The target was a DUF5655 domain-containing protein from Xanthomonadales.

Target sequence: MRNRPTTLVDLYKALESIANSLGPIEFVSRQRYILLRSRRVFADVVVMSDALRLAIHLDRIVTHPLIIKTVAEGRQVTVVTKLRTREDLKAVQLLLREAYELSIA

Starting nanobody, numbered sequentially along the chain: EVKLVESGGGLVQPGGSLRLSCAASGSISSLYIMGWYRQTPGKQRDLVADILLVGFTNYGDSVKGRFTISRDNTKNTVYLQMNSLKPEDTAVYYCYGETSSGKDYWGQGTQVTVSS

Co-folded model of the target and the binder:
Amino acid sequence: MRNRPTTLVDLYKALESIANSLGPIEFVSRQRYILLRSRRVFADVVVMSDALRLAIHLDRIVTHPLIIKTVAEGRQVTVVTKLRTREDLKAVQLLLREAYELSIA
Amino acid sequence: EVKLVESGGGLVQPGGSLRLSCAASGSISSLYIMGWYRQTPGKQRDLVADILLVGFTNYGDSVKGRFTISRDNTKNTVYLQMNSLKPEDTAVYYCYGETSSGKDYWGQGTQVTVSS
């Protein structure tokens, strides 16, 4: 996350804090993305130039203003969100919890 | 278990193109990450490109702009389109796959040789 605006670094740290509050989670850092994994990956994060891209793995279709893309494959439905503010992050917090709960079931 | 089978390697002149394919079998679900690494003798495997289940792509610096990775999740297949090939792209190319639980798999490798 080097050379990112300070506000995006702070937003990522807020996401990390929320994720850690869900339960045991591994943050798997790769070159351009971070996986959030319990028994399996339930979300992934890309720090873009102007936002966080947060993919959330669910088992149902979801409509939400922050979703920019939905990928359905079998029973898995992944929603991709773009988050620019802590309010945006708060708005998807329950979806992130739902994904975590599915991943440990 | 998962098996990865590569195809599409070969000999090509500088400036030419090749397309690699890799099909995954033995698993009922899509691999979370699919991608390509390459290796020259005496060196570690280097990331060429990978692609997440939802289509986010990542490229090594030396291939960005020349190579394009894509995947077909219904076929559990990843592709690498290699354009504007250079002699320094000569290597064994390995298909890579990683499950959502973190287990990884490697293909047997396919030789790409870029030479006049």
């Amino acid at each position: 996350m080097r050379n990112r605006p300070t506000t995006l670094v702070d937003l990522y740290k807020a996401l990390e804090s929320i994720a850690n509050s869900l339960g045991p989670i591994e943050f798997v850092s790769r070159q351009r993305y971070i996986l959030l994994r319990s028994r399996r990956v339930f979300a992934d994060v890309v720090v873009m130039s102007d936002a966080l891209r947060l993919a959330i793995h669910l088992d149902r279709i979801v409509t939400h203003p922050l979703i920019i893309k939905t990928v359905a494959e079998g029973r898995q439905v992944t929603v991709v969100t773009k988050l620019r503010t802590r309010e945006d992050l708060k708005a998807v917090q329950l979806l992130l919890r739902e994904a975590y709960e599915l991943s440990i079931a | 278990e998962v098996k990865l089978v590569e195809s599409g390697g070969g000999l090509v002149q500088p400036g030419g193109s090749l397309r690699l394919s890799c099909a995954a079998s033995g698993s009922i679900s899509s691999l979370y990450i699919m991608g390509w690494y390459r290796q020259t003798p005496g060196k570690q495997r280097d990331l060429v490109a990978d692609i997440l289940l939802v289509g986010f792509t990542n490229y090594g610096d030396s291939v960005k702009g020349r190579f394009t990775i894509s995947r077909d999740n219904t076929k559990n297949t990843v592709y690498l389109q290699m354009n504007s090939l250079k002699p320094e792209d000569t290597a064994v190319y390995y298909c890579y796959g990683e499950t959502s639980s973190g287990k990884d798999y490697w293909g047997q490798g396919t030789q790409v040789t870029v030479s006049s």

All structures and binding outcomes described here were computed, and none was measured.

When L53I and S100W were put into the binder, predicted affinity for the target rose. In CDR3, Ser100 had hydrogen-bonded to the backbone of target Val41. Trp100 kept the backbone-to-backbone bond and laid its rings against target Arg40, Val41, His57 and Gln76. Position 53 in CDR2 only grazed the target as either leucine or isoleucine, so the added tryptophan surface was the likelier cause, although it was not tested alone. This candidate became the parent sequence.

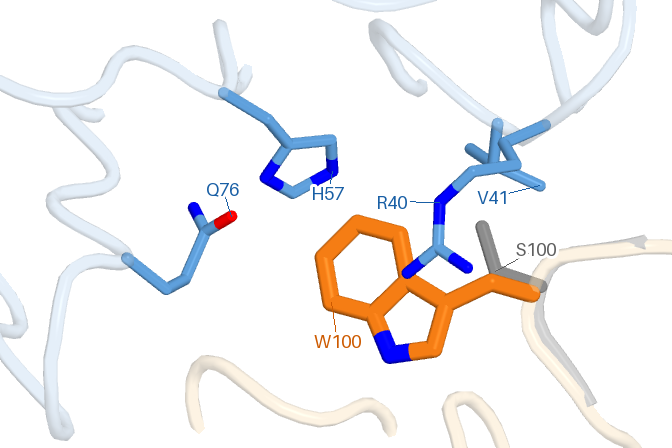
S100W beside target Arg40, Val41, His57 and Gln76, with the old side chain in gray, the new one in orange and target residues in blue. Here and below, any dashes link polar atoms that lie close in one sampled model; only those that persist from model to model count as bonds in the text.

The V54R variant was predicted to bind more strongly than its parent. Val54 in CDR2 had rested against target Val71, Thr78 and Val80, with a backbone hydrogen bond to Lys69. Arg54 instead formed a salt bridge with target Asp44 and lay against Ala55 and Thr78. Pairing a long, positive side chain with that carboxylate apparently outweighed the lost contacts. The substitution was carried forward.

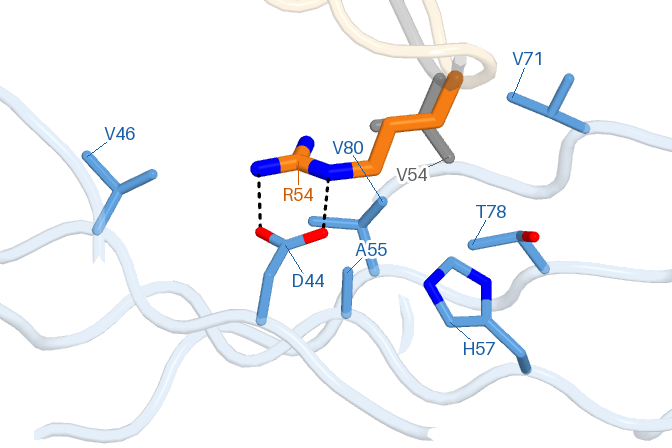
V54R among target Asp44, Ala55, Val71, Thr78 and Val80.

For this binder, I33N was predicted to hinder binding. Ile33 in CDR1 had made nonpolar contact with target Tyr33, and Asn33 replaced that with a hydrogen bond to the same residue. A polar group must shed water to enter an interface, and the new bond may not have repaid that cost. Ile33 stayed.

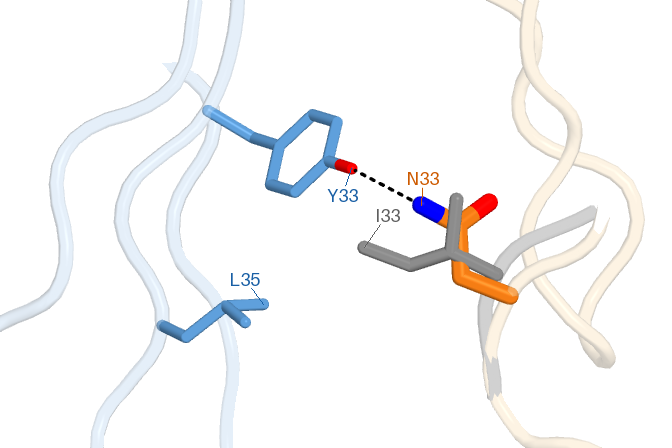
I33N near target Tyr33 and Leu35.

The computed consequence of F56V with T57Q, both in CDR2, was a gain in binding. Val56 touched target Tyr33 and Val46 just as Phe56 had, while Gln57 brushed target Arg32, where Thr57 had made no lasting contact. The surroundings shifted too: binder Asp50 gained a salt bridge to target Arg30, binder Ile33 and Leu52 settled against target Leu35, and binder Lys64 no longer sat near the like-charged target Arg32. A smaller residue at 56 may have let the binder seat better, but the substitutions were not separated. Both joined the parent sequence.

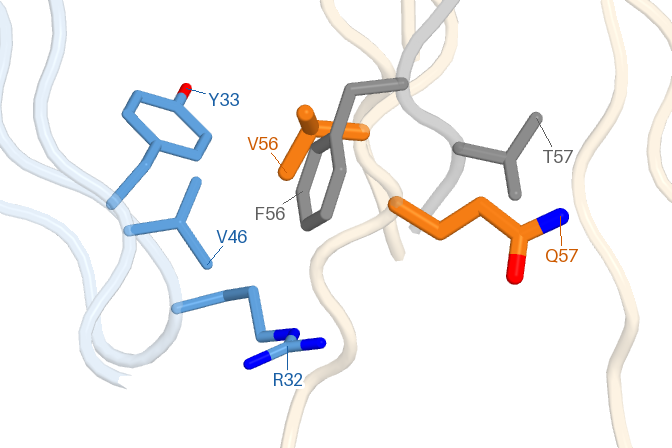
F56V and T57Q with target Arg32, Tyr33 and Val46.

With Y32R and L52A in the binder, predicted affinity fell sharply. In the parent, CDR1 Tyr32 lay against target Leu35, Val41 and His57 and hydrogen-bonded to Asp44 and His57, while CDR2 Leu52 touched target Tyr33, Leu35 and Asp44. The candidate could not be placed reliably on the target, so its contacts were unknown. Losing both an aromatic ring and a leucine plausibly stripped the area around target Leu35 of nonpolar cover. Neither substitution was kept.

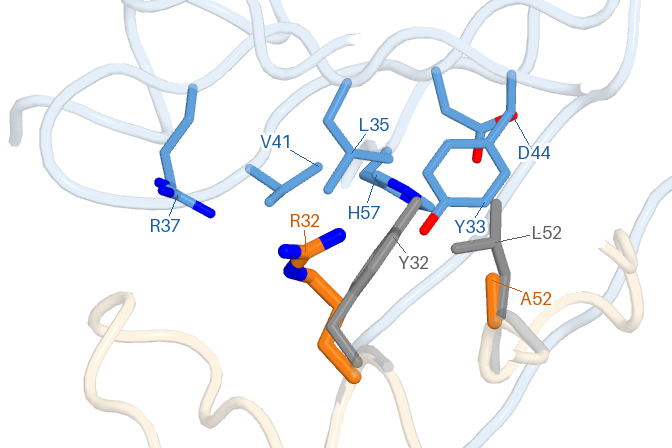
Y32R and L52A laid onto the parent's pose, near target Tyr33, Leu35, Val41, Asp44 and His57.

The candidate carrying Y32R and W100M was expected to bind far less strongly. It also yielded no dependable model of the complex. Binder Tyr32 and Trp100 had both leaned on target Val41 and His57, and flexible arginine and methionine were presumably poor replacements for rigid rings there. The parent was retained.

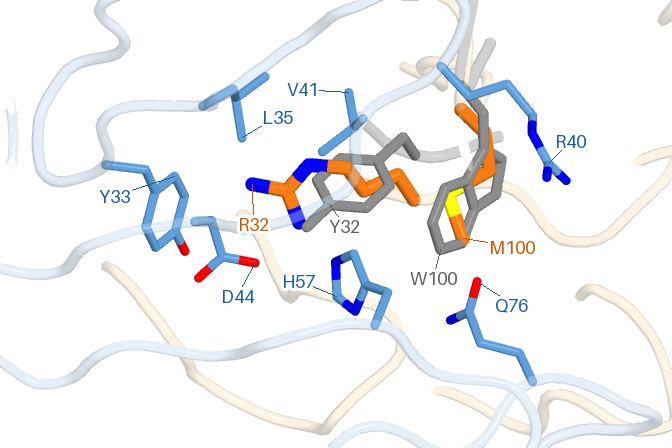
Y32R and W100M around target Leu35, Arg40, Val41, Asp44, His57 and Gln76.

Together, D50I and W100Q were predicted to hinder binding severely. Asp50 in CDR2 had paired with target Arg30 and hydrogen-bonded to target Tyr33. Ile50 still touched that tyrosine and made a backbone hydrogen bond to it, but could not form the salt bridge. Gln100 remained against target Arg40 and Val41 and hydrogen-bonded to Gln76, yet lost His57. Either the missing charge or the missing rings could have been responsible, and both substitutions were dropped.

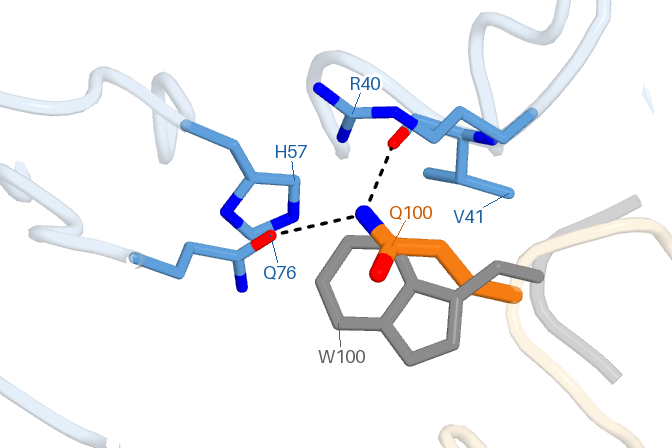
W100Q beside target Arg40, Val41, His57 and Gln76.

For E98T, the modelled result was a loss of affinity. Glu98 in CDR3 had formed a salt bridge with target Arg37, which the shorter, neutral Thr98 scarcely reached. Because this substitution came alone, it gave direct support for an acidic side chain here, and Glu98 stayed.

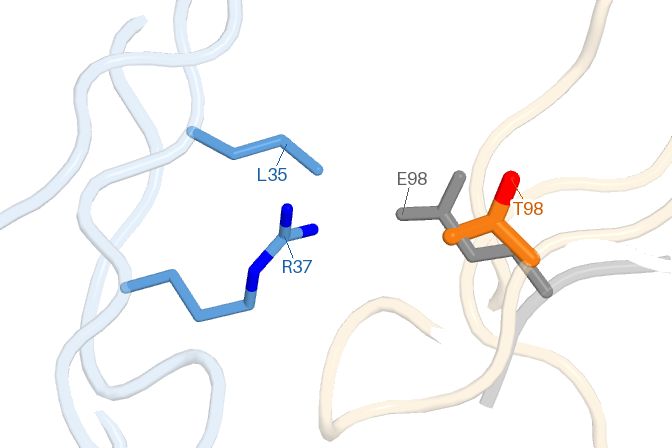
E98T near target Leu35 and Arg37.

When I28L and R54T were introduced, predicted affinity fell. Position 28 in CDR1 had no persistent target contact with either side chain. Thr54 gave up the salt bridge to target Asp44 and only skimmed the nearby surface, and binder Asp50 lost its pairing with target Arg30. The change at 54 was thus the likelier cause, and the parent stood.

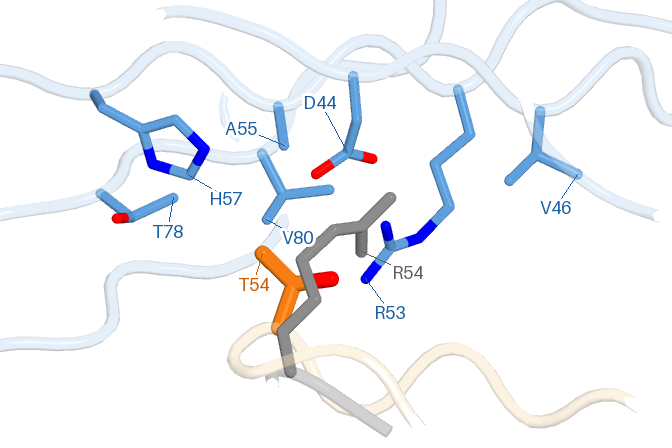
R54T among target Asp44, Arg53, Ala55, His57 and Thr78.

The variant with R54T and W100L was predicted to bind less strongly. Here Thr54 sat much as the original valine had, against target Thr78 and Val80 and without the Asp44 salt bridge. Leu100 preserved the backbone bond and contacts with target Val41, His57 and Gln76, but not Arg40. Binder Tyr32 also slipped away from target Leu35 and Val41. These smaller side chains seemed to hold the site less completely, and neither was adopted.

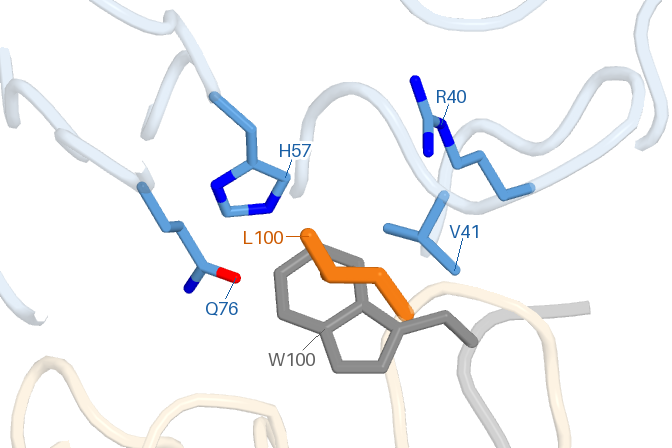
W100L beside target Arg40, Val41, His57 and Gln76.

R54P on its own was predicted to hinder binding greatly. Pro54 touched target Ala55, His57 and Thr78 and made a backbone hydrogen bond to Lys69, but offered no charge to Asp44. Binder Ile33 and Leu52 lost target Leu35, and binder Asp50 lost target Arg30. Proline restricts the backbone, so it may have disturbed CDR2 in addition to removing a salt bridge. Arg54 was kept.

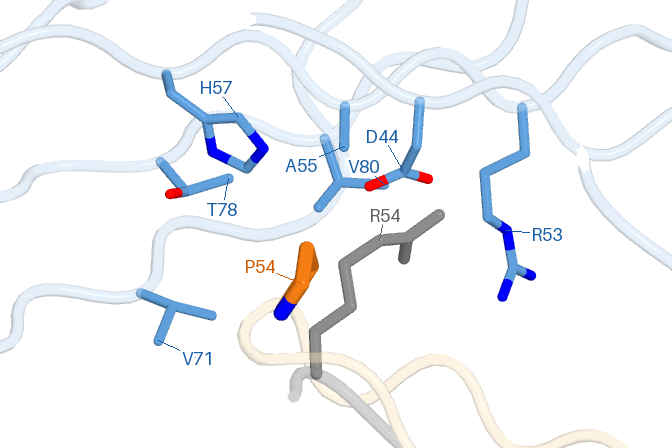
R54P among target Asp44, Ala55, His57 and Thr78.

The computed effect of Q57G with Y59G was weaker binding. Binder Gln57 and Tyr59 had only brushed target Arg32 and Gln31, respectively, and the glycines made no stable contact. Such light touches hardly explained the result. Glycines may have loosened CDR2, which would fit binder Leu52 losing target Leu35 and Asp44. The candidate was set aside.

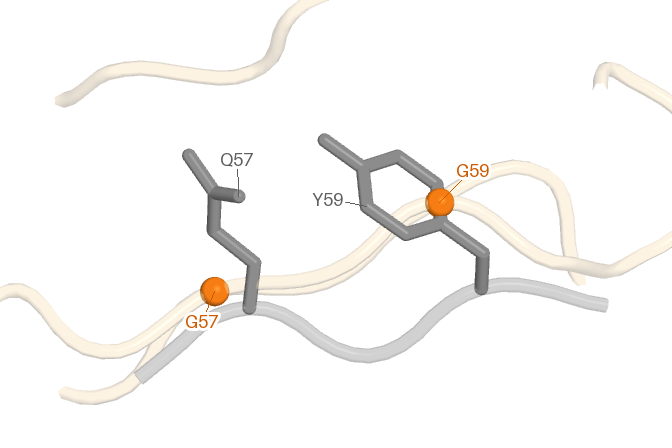
Q57G and Y59G, with no target residue close enough to be drawn.

Putting Y59H and S101N into the binder lowered predicted affinity. His59 lost the faint contact with target Gln31, while Asn101 in CDR3 grazed target Arg37, Arg39 and Arg40 as serine had. Elsewhere, binder Leu52 again left target Leu35 and Asp44, and binder Asn58 lost its hydrogen bond to the backbone of target Arg32. The contacts at the substituted positions gave no clear explanation, and the parent remained unchanged.

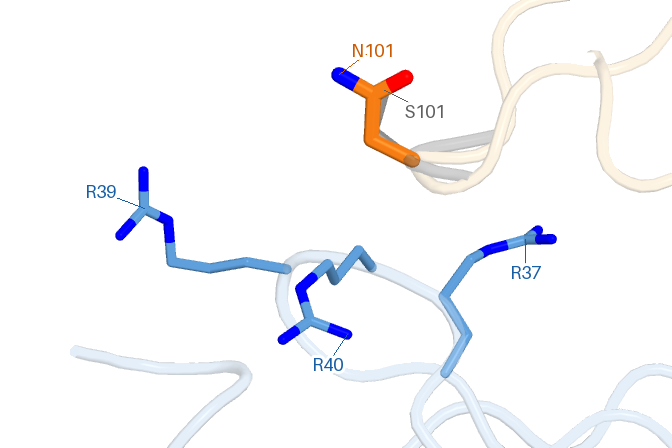
S101N near target Arg37, Arg39 and Arg40.

The candidate combining D50W and L52R was predicted to bind much less strongly. No trustworthy arrangement with the target emerged. Binder Asp50 and Leu52 had both contacted target Tyr33, and larger side chains may have crowded it. The pair also removed the acidic partner of target Arg30 and added positive charge facing an arginine-rich surface. Both substitutions were discarded.

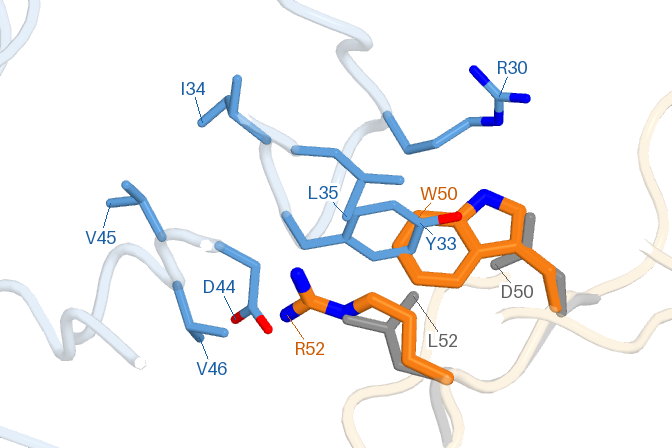
D50W and L52R laid onto the parent's pose, near target Arg30, Tyr33, Leu35 and Asp44.

For this binder, Y32W with V56N was expected to hinder binding badly. The modelled placement was again too uncertain to interpret. Tryptophan is aromatic, but it is bulkier than binder Tyr32 and lacks its hydroxyl, so it may not have fitted beside target Asp44 and His57. Asparagine at 56 would have put a polar group where valine had met target Tyr33 and Val46. Their shares were unknown, and neither was kept.

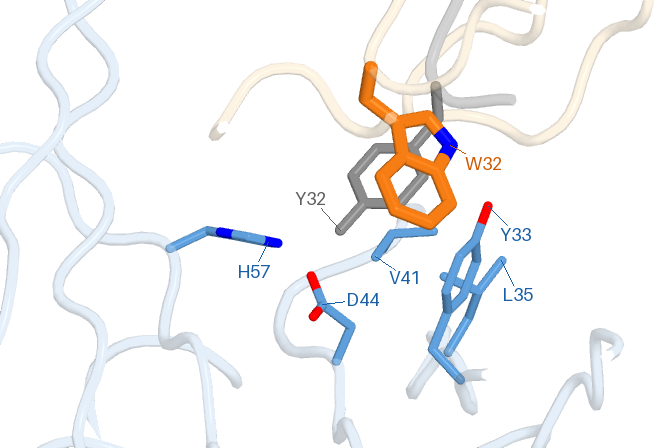
Y32W among target Leu35, Val41, Asp44 and His57.

V56I made essentially no difference to computed binding. Ile56 kept the contact with target Val46 and exchanged target Tyr33 for Arg32. The position evidently tolerated a slightly larger branched, nonpolar side chain. With nothing gained, Val56 remained in the parent sequence.

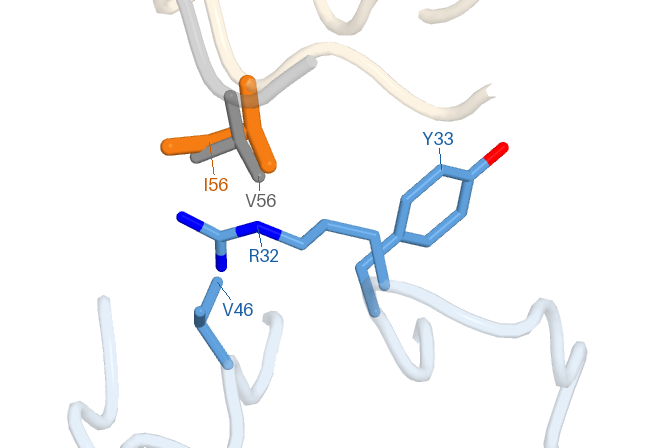
V56I with target Arg32, Tyr33 and Val46.

When R54T and W100S went into the binder, predicted affinity dropped. Thr54 hydrogen-bonded to target Asp44 in place of the salt bridge. Ser100 held the backbone of target Val41, as in the starting design, but lacked the tryptophan's broad contact with Arg40, His57 and Gln76. Hydrogen bonds from small side chains apparently could not replace the charge and surface lost together, so the parent was retained.

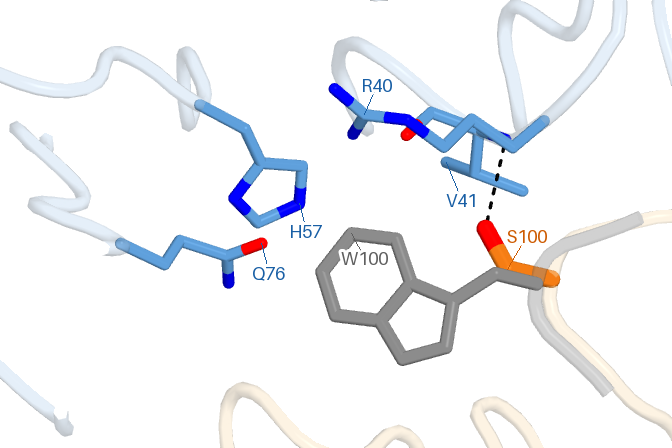
W100S beside target Arg40, Val41, His57 and Gln76.

The variant with R54V and E98H was expected to bind far less strongly. Val54 returned to target Thr78 and Val80 and abandoned Asp44, while His98 barely reached target Arg37. The salt bridge from binder Asp50 to target Arg30 disappeared as well. The result agreed with the earlier single substitutions, which had favored arginine at 54 and glutamate at 98. The candidate was not carried forward.

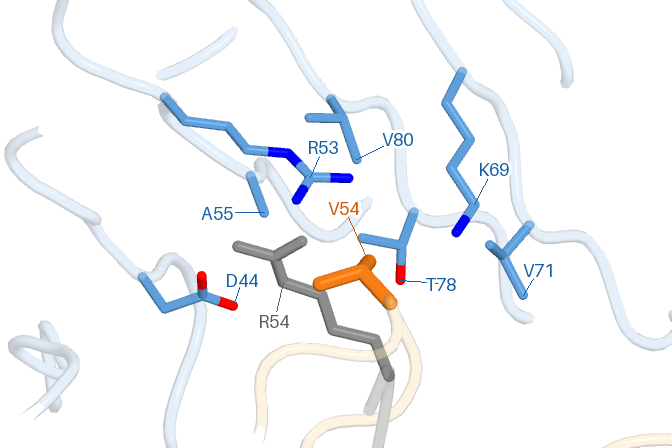
R54V among target Asp44, Ala55, Lys69, Thr78 and Val80.

Y32R combined with R54H was predicted to hinder binding strongly. This time the binder's Arg32 could be placed against target Val41 and His57, but it lacked the tyrosine's hydrogen bonds and contact with Leu35. His54 touched target Ala55, Thr78 and Val80 and offered Asp44 a hydrogen bond rather than a salt bridge. Both normal partners of target Asp44 had been replaced, which plausibly weakened the whole site. The parent stood.

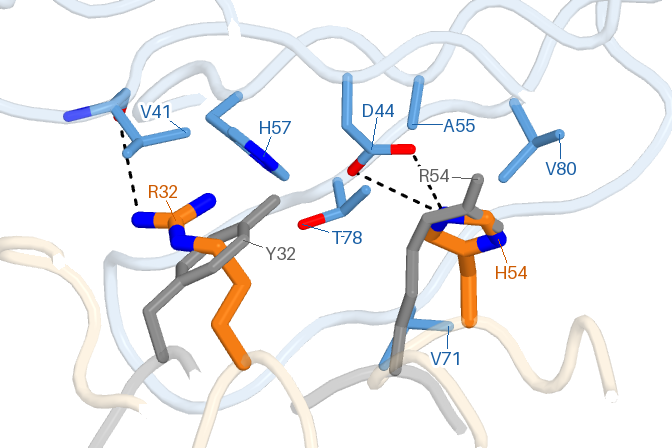
Y32R and R54H around target Val41, Asp44, Ala55, His57 and Thr78.

The best design overall carried L53I, V54R, F56V, T57Q and S100W. Its modelled interface was confident, and it was predicted to bind far better than the starting nanobody.

Final sequence: EVKLVESGGGLVQPGGSLRLSCAASGSISSLYIMGWYRQTPGKQRDLVADILIRGVQNYGDSVKGRFTISRDNTKNTVYLQMNSLKPEDTAVYYCYGETWSGKDYWGQGTQVTVSS

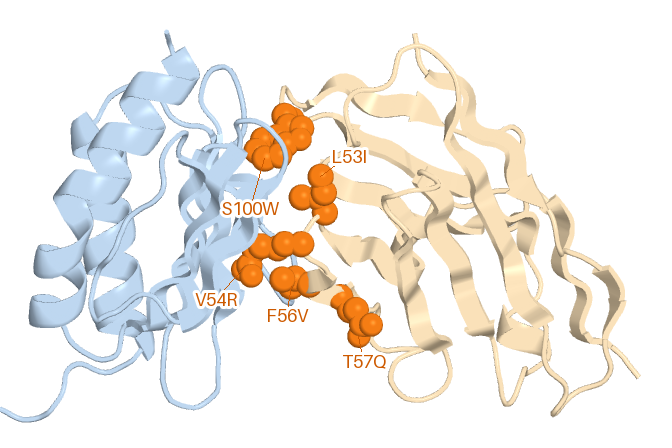
The whole final complex, with the target in pale blue, the binder in pale orange and side chains that differ from the start as orange spheres.

Overall, the predictions favored aromatic residues over target Val41 and His57: binder Tyr32, whose hydroxyl suited the nearby Asp44, and Trp100, which combined broad contact with a backbone hydrogen bond. Every replacement of either in the final design fared worse, though always alongside another substitution. They also favored matched charges, with binder Arg54 facing target Asp44, Glu98 facing target Arg37 and, on less direct evidence, Asp50 facing target Arg30. Around target Tyr33, Leu35 and Val46, the preference was for moderately sized nonpolar side chains, namely binder Ile33, Leu52 and valine or isoleucine at 56. The changes to avoid, by these predictions, were neutralizing the salt bridges, trading nonpolar contact for a lone hydrogen bond, crowding positions 50 and 52, and placing proline at 54 or glycines at 57 and 59.